The site on this target, a dinitrogenase iron-molybdenum cofactor biosynthesis protein from Eubacteriales, poses a mixed chemical problem. Hydrophobic side chains lie among charged ones across strands, loops and a helix, so a binder has to cover nonpolar surface without burying polar groups unpartnered. The binder here is a nanobody (VHH), numbered sequentially along its chain.

Target sequence: MKIAIPSEGKELGSPVCRFFGRTSFFIIADTDTLEFQVLDNDASAAQGGAGVKAAQTVADSGVQAVVTFHCGENAAEVLEGADIKLYKAVAGTIAELIEKYKNGVLQELTEIHPGYHDHG

Starting nanobody: QVQLVESGGGLVQPGGSLRLSCAASGIILSDYYPGWYRQAPGKQRELVARSVTESFSFYADSVKGRFTISRDNDKSTVYLQMNSLKPEDTAVYYCNILRKKAGPEWSSTSWGQGTQVTVSS

All structures and outcomes below are computed predictions, with no measured affinities behind them. Each design is compared with the parent sequence, meaning the best so far, and only a superior design replaces it.

## Design 1: T53I and G103R

Combining T53I in CDR2 with G103R in CDR3 gives a design that is far inferior by the score. In the parent sequence, Thr53 only grazes target Gly13, while Gly103 makes a backbone-to-backbone hydrogen bond with target Val38. The variant cannot be placed reliably on the target. Arginine may disturb a loop shape that glycine allows, but neither substitution is tested alone.

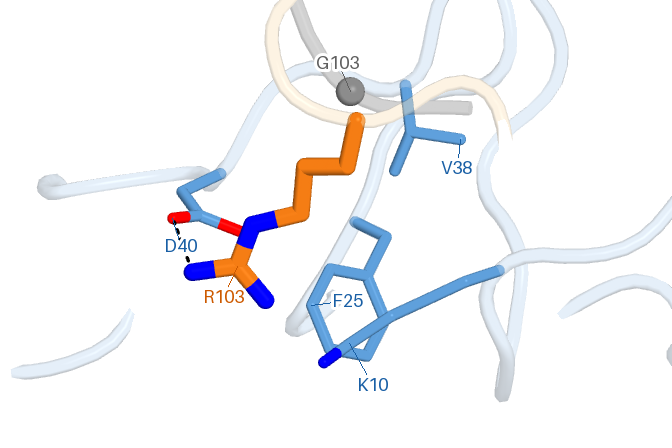
G103R near target Lys10, Phe25, Val38 and Asp40, with the old side chain gray, the new one orange and target residues blue. The close-ups each come from a single predicted structure, whose polar contacts are dashed; the text follows the consensus of the predictions, so the two can differ.

## Design 2: Y33M and F58V

With Y33M in CDR1 and F58V in CDR2, the design is superior by the score, and both are carried forward. Met33 still lies against target Leu12 and Phe36 but lacks the tyrosine's hydrogen bond to the Leu12 backbone. Val58 keeps the phenylalanine's contacts with target Leu34 and Glu99 and drops the one with Lys102.

Elsewhere, binder Lys101 reaches target Glu11 and binder Ala102 gains a backbone hydrogen bond with target Lys10, while framework Tyr37 loses its bond to target Thr33. This comparison cannot assign the gain to either substitution.

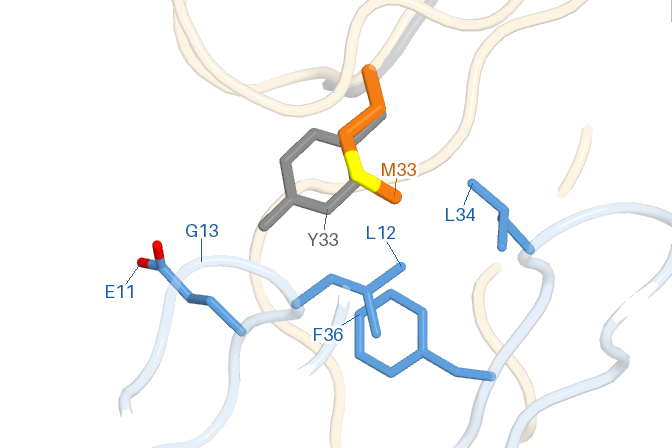
Y33M beside target Leu12, Leu34 and Phe36.

## Design 3: K101N and T109I

The CDR3 pair K101N and T109I is inferior by the score. Lys101 touches target Lys10 and Glu11, whereas the shorter asparagine reaches only Glu11, and the neighboring Ala102 loses its bond to Lys10. Binder Trp106 also leaves target Ala29. Ile109 rests against target Glu35, which threonine only brushes, but that contact apparently does not compensate.

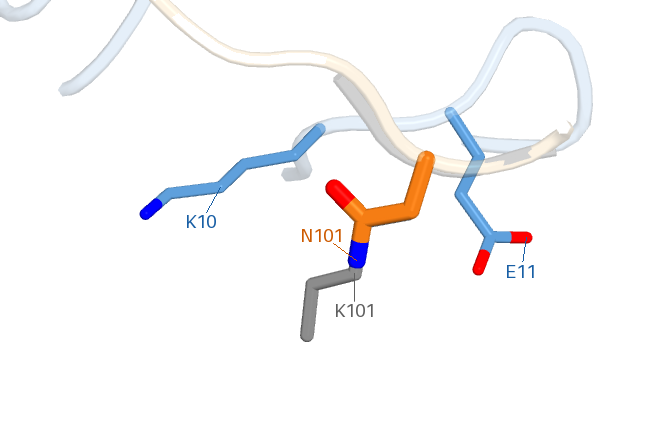
K101N beside target Lys10 and Glu11.

## Design 4: L98V and G103N

L98V and G103N, both in CDR3, leave the design far inferior by the score. The parent's Leu98 contacts target Glu35 and its Gly103 bonds to target Val38; the variant has no dependable pose to compare. Both designs that replace Gly103 fare this way, which suggests a need for glycine, although shortening Leu98 could also be responsible.

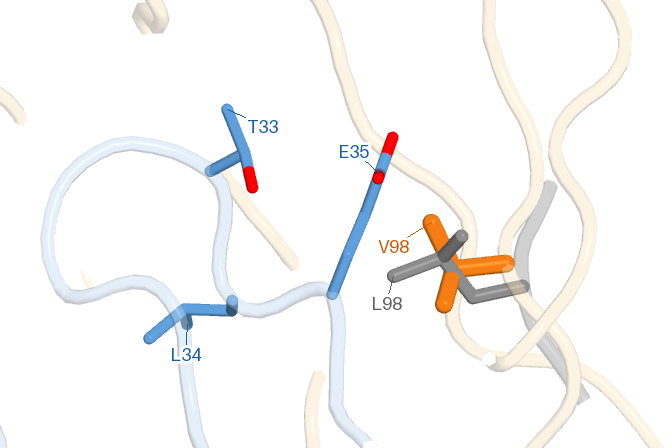
L98V with target Thr33, Leu34 and Glu35.

## Design 5: R99S and K101R

The design carrying R99S and K101R in CDR3 is superior by the score and becomes the parent sequence. Binder position 99 hardly meets target Phe36 with either side chain. Arg101 exchanges lysine's packing against target Lys10 and Glu11 for a salt bridge with Glu11. Binder Leu98 gains contact with target Leu34, while binder Ala102 loses its bond to Lys10. The charge pair is a plausible cause, but removing Arg99 may contribute.

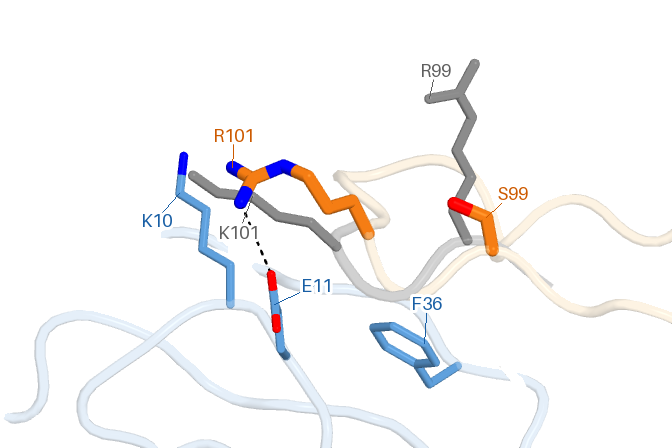
K101R and R99S with target Lys10, Glu11 and Phe36.

## Design 6: M33Y

M33Y, a return to the starting CDR1 residue, is superior by the score and is retained. Like methionine, tyrosine covers target Leu12 and Phe36, and it also restores the hydrogen bond to the Leu12 backbone. Binder Leu98 now reaches target Phe36, and binder Thr109 settles against target Glu35.

A ring tipped with a hydroxyl seems to suit this nonpolar patch edged by backbone. The result also suggests that F58V drives the gain in design 2, though the surrounding sequence differs.

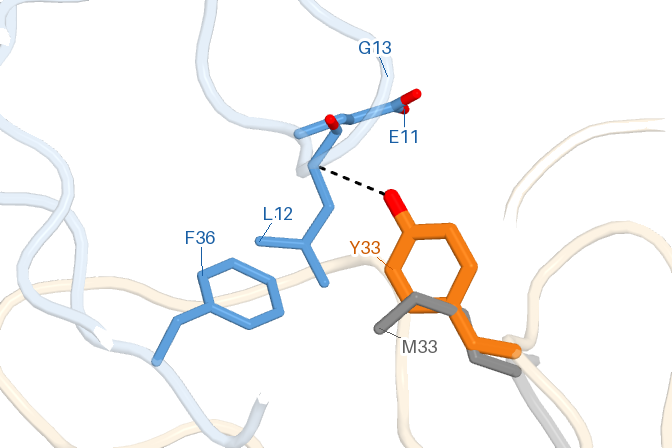
M33Y among target Glu11, Leu12, Gly13 and Phe36.

## Design 7: T109L

By the score, T109L in CDR3 is inferior. Leucine contacts target Glu35 just as threonine does, while binder Val58 loses touch with target Glu99. A larger hydrophobic group probably offers little beside a carboxylate that prefers to stay hydrated.

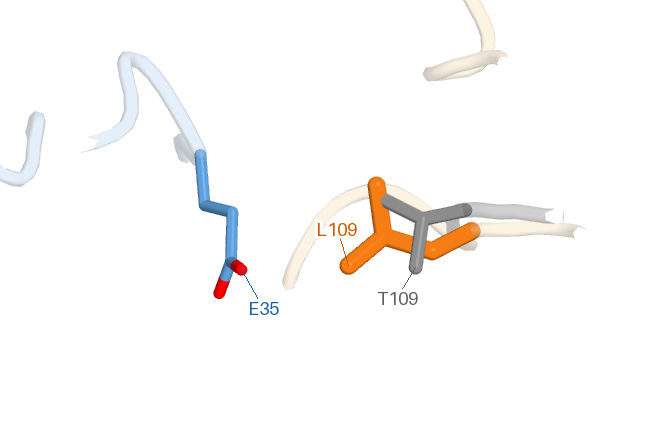
T109L next to target Glu35.

## Design 8: T109S

T109S is about level with the parent sequence by the score, so Thr109 stays. Lacking threonine's methyl group, serine only skims target Glu35. That packing therefore appears to contribute little.

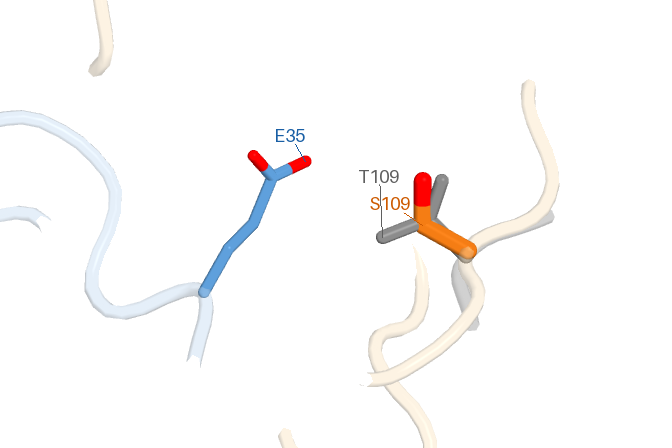
T109S next to target Glu35.

## Design 9: V52M

The CDR2 substitution V52M proves inferior by the score. Methionine keeps valine's contacts with target Leu12 and Ala95 and adds Leu34, but framework Leu47 comes away from target Thr33. The longer side chain may crowd a space that valine already fills, shifting the neighboring framework.

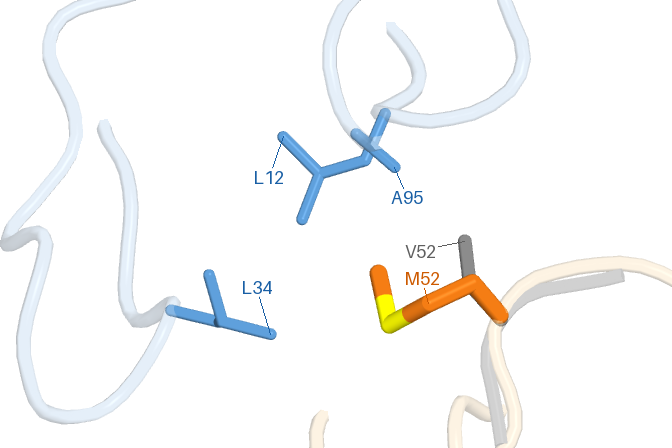
V52M among target Leu12, Leu34 and Ala95.

## Design 10: F56S

F56S in CDR2 is inferior by the score, and by a wide margin. Phe56 lies across Ala95, Glu96 and Glu99 of the target helix, whereas serine scarcely reaches Glu96. Binder Arg50 also loses its hydrogen bond to target Thr33, binder Val58 leaves target Leu34, and binder Leu47 moves from Thr33 to Leu34. The ring probably covers the alanine and the carbon stems of the glutamates, steadying this side of the interface.

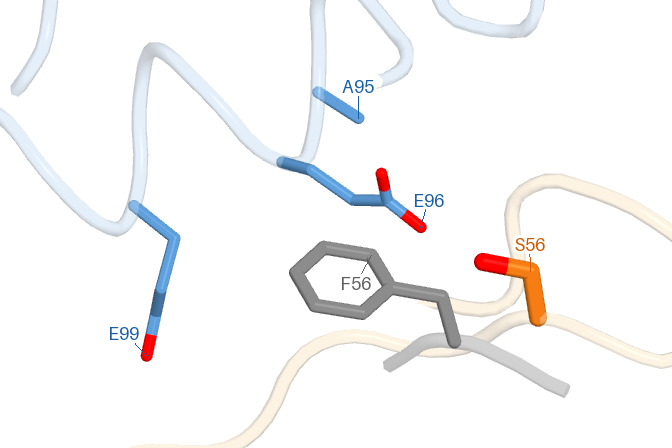
F56S facing target Ala95, Glu96 and Glu99.

## Design 11: R50Y and W106F

Together, R50Y in CDR2 and W106F in CDR3 are far inferior by the score. In the parent sequence, Arg50 bonds to the backbone of target Thr33 and lies against Leu34, while Trp106 spans target Lys2, Ile28, Ala29, Glu35, Phe36 and Gln37. No trustworthy pose emerges for the variant, so contacts cannot show which substitution costs more.

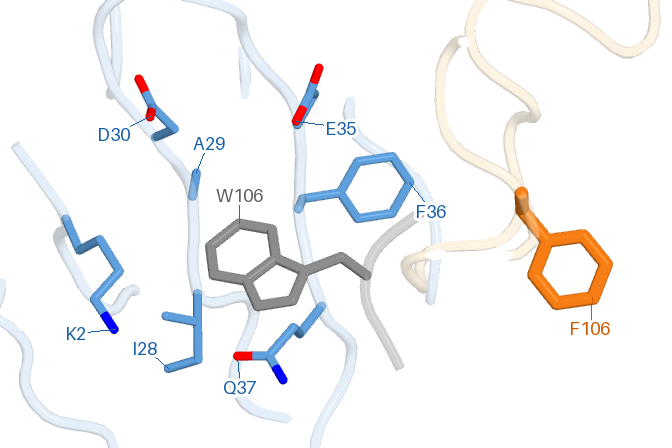
W106F, laid onto the parent's pose, near target Lys2, Ile28, Ala29, Glu35, Phe36 and Gln37.

## Design 12: S99N and W106I

Pairing S99N with W106I in CDR3 makes the design inferior by the score. Asn99, like serine, makes only glancing contact with target Phe36. Ile106 retains target Glu35 and Gln37 but gives up the tryptophan's contacts with Lys2, Ile28, Ala29 and Phe36. Loss of the broad indole surface is the likelier explanation, although it is not isolated.

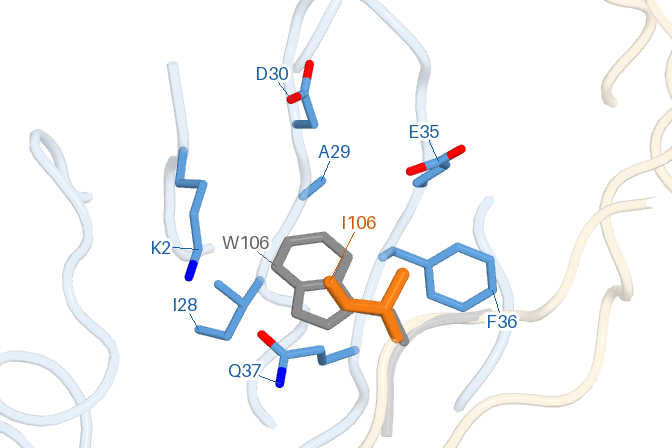
W106I near target Lys2, Ile28, Ala29, Glu35, Phe36 and Gln37.

## Design 13: Y33F and L98Y

A design with Y33F in CDR1 and L98Y in CDR3 is far inferior by the score. Phe33 loses the hydrogen bond to target Leu12 and holds no consistent contact at all. Tyr98 leaves target Leu34 and Glu35 and sits against Leu12 and Phe36, the former partners of binder Tyr33, so it may be displacing the ring at position 33.

Binder Arg101 adds packing with target Glu11, but framework Lys64 loses its salt bridge to target Glu99. Binder Leu47 and Val58 also part from target Thr33 and Leu34, respectively. Either substitution could contribute to these shifts.

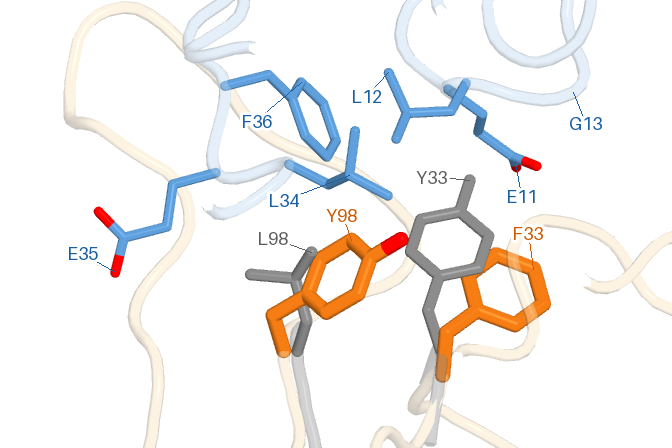
L98Y and Y33F with target Leu12, Leu34, Glu35 and Phe36.

## Design 14: T109D

T109D leaves the score essentially unchanged and is not adopted. Where threonine rests against target Glu35, aspartate puts a like charge nearby. The contacts do not explain the lack of a penalty, though water may screen the repulsion.

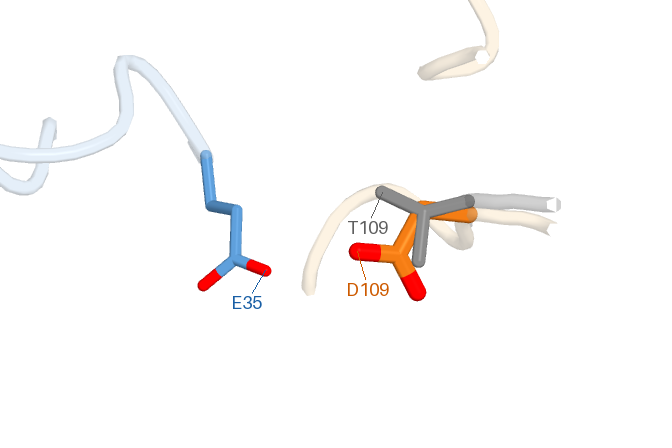
T109D next to target Glu35.

## Design 15: L98F

On its own, L98F in CDR3 is far inferior by the score. Phenylalanine keeps leucine's contacts with target Leu34, Glu35 and Phe36 and adds Leu12. Binder Trp106 gains a hydrogen bond to target Gln37, while binder Ser107 stops packing against Phe36. These changes do not account for so large a drop; one possibility is that the rigid ring fits poorly here.

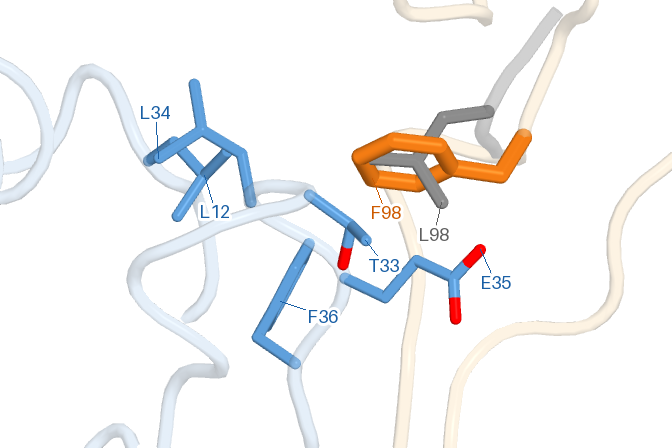
L98F among target Leu12, Leu34, Glu35 and Phe36.

## Design 16: L98R

The score marks L98R as far inferior. Leucine lies against target Leu34, Glu35 and Phe36, whereas the arginine variant finds no convincing placement. Although Glu35 is close, the cost of putting a long, charged side chain beside two hydrophobic residues may outweigh any attraction.

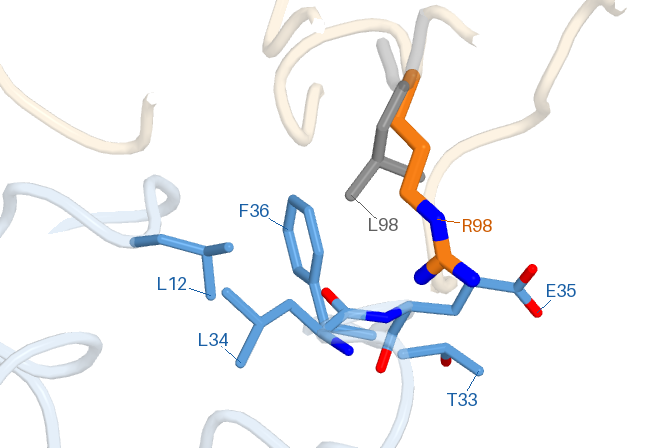
L98R, laid onto the parent's pose, with target Leu12, Leu34, Glu35 and Phe36.

## Design 17: R50K and F56H

The CDR2 combination of R50K and F56H comes out far inferior by the score. Lys50 still touches target Leu34 but lacks arginine's hydrogen bond to the Thr33 backbone. His56 keeps target Glu96 and loses Ala95 and Glu99. Binder Leu47 and Val58 again leave target Thr33 and Leu34. The resemblance to F56S suggests that a smaller, more polar ring covers the helix poorly, but R50K may share the blame.

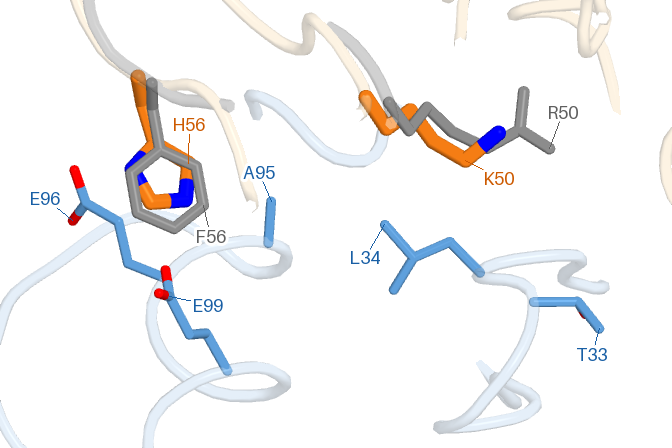
F56H and R50K with target Thr33, Leu34, Ala95, Glu96 and Glu99.

## The resulting nanobody

Design 6 is the best overall. It differs from the start by F58V, R99S and K101R, is far superior to it by the score, and has a confidently predicted interface.

Final sequence: QVQLVESGGGLVQPGGSLRLSCAASGIILSDYYPGWYRQAPGKQRELVARSVTESFSVYADSVKGRFTISRDNDKSTVYLQMNSLKPEDTAVYYCNILSKRAGPEWSSTSWGQGTQVTVSS

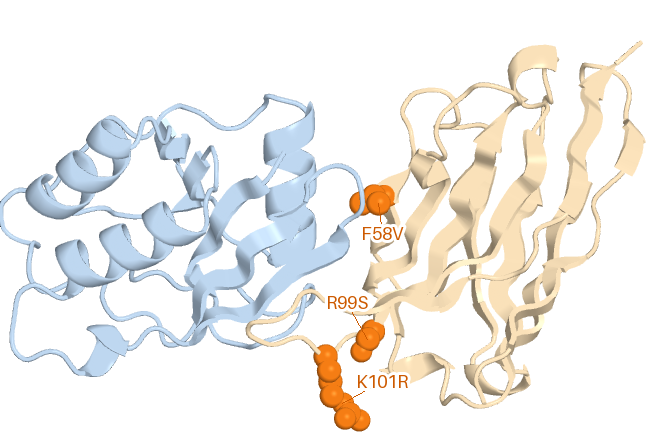
The final complex, with the target pale blue, the binder pale orange and the side chains changed by F58V, R99S and K101R as orange spheres.

## What the target wants from a binder

The predictions favor a CDR3 that follows the target strand from Phe36 to Val38, hydrogen bonding through binder Gly103, Pro104 and Ser107, with the broad ring of Trp106 alongside. They favor a medium aliphatic residue, leucine, at binder position 98, and a tyrosine at 33 that both covers target Leu12 and Phe36 and bonds to backbone.

In CDR2, the preferred set is a nonpolar aromatic at 56 against the target helix, compact valines at 52 and 58, and arginine at 50 reaching the backbone of target Thr33. Binder Arg101 and Lys64 supply modelled salt bridges to target Glu11 and Glu99. The evidence is most direct for binder positions 33, 52, 56 and 98, since 50, 58, 99, 101, 103 and 106 change only in pairs.

Binder position 109 tolerates small polar residues, even an acidic one. The predictions argue against larger hydrophobic groups there, aromatics or arginine at 98, methionine at 52, smaller polar residues at 56 and, less certainly, replacing Gly103 or shrinking Trp106.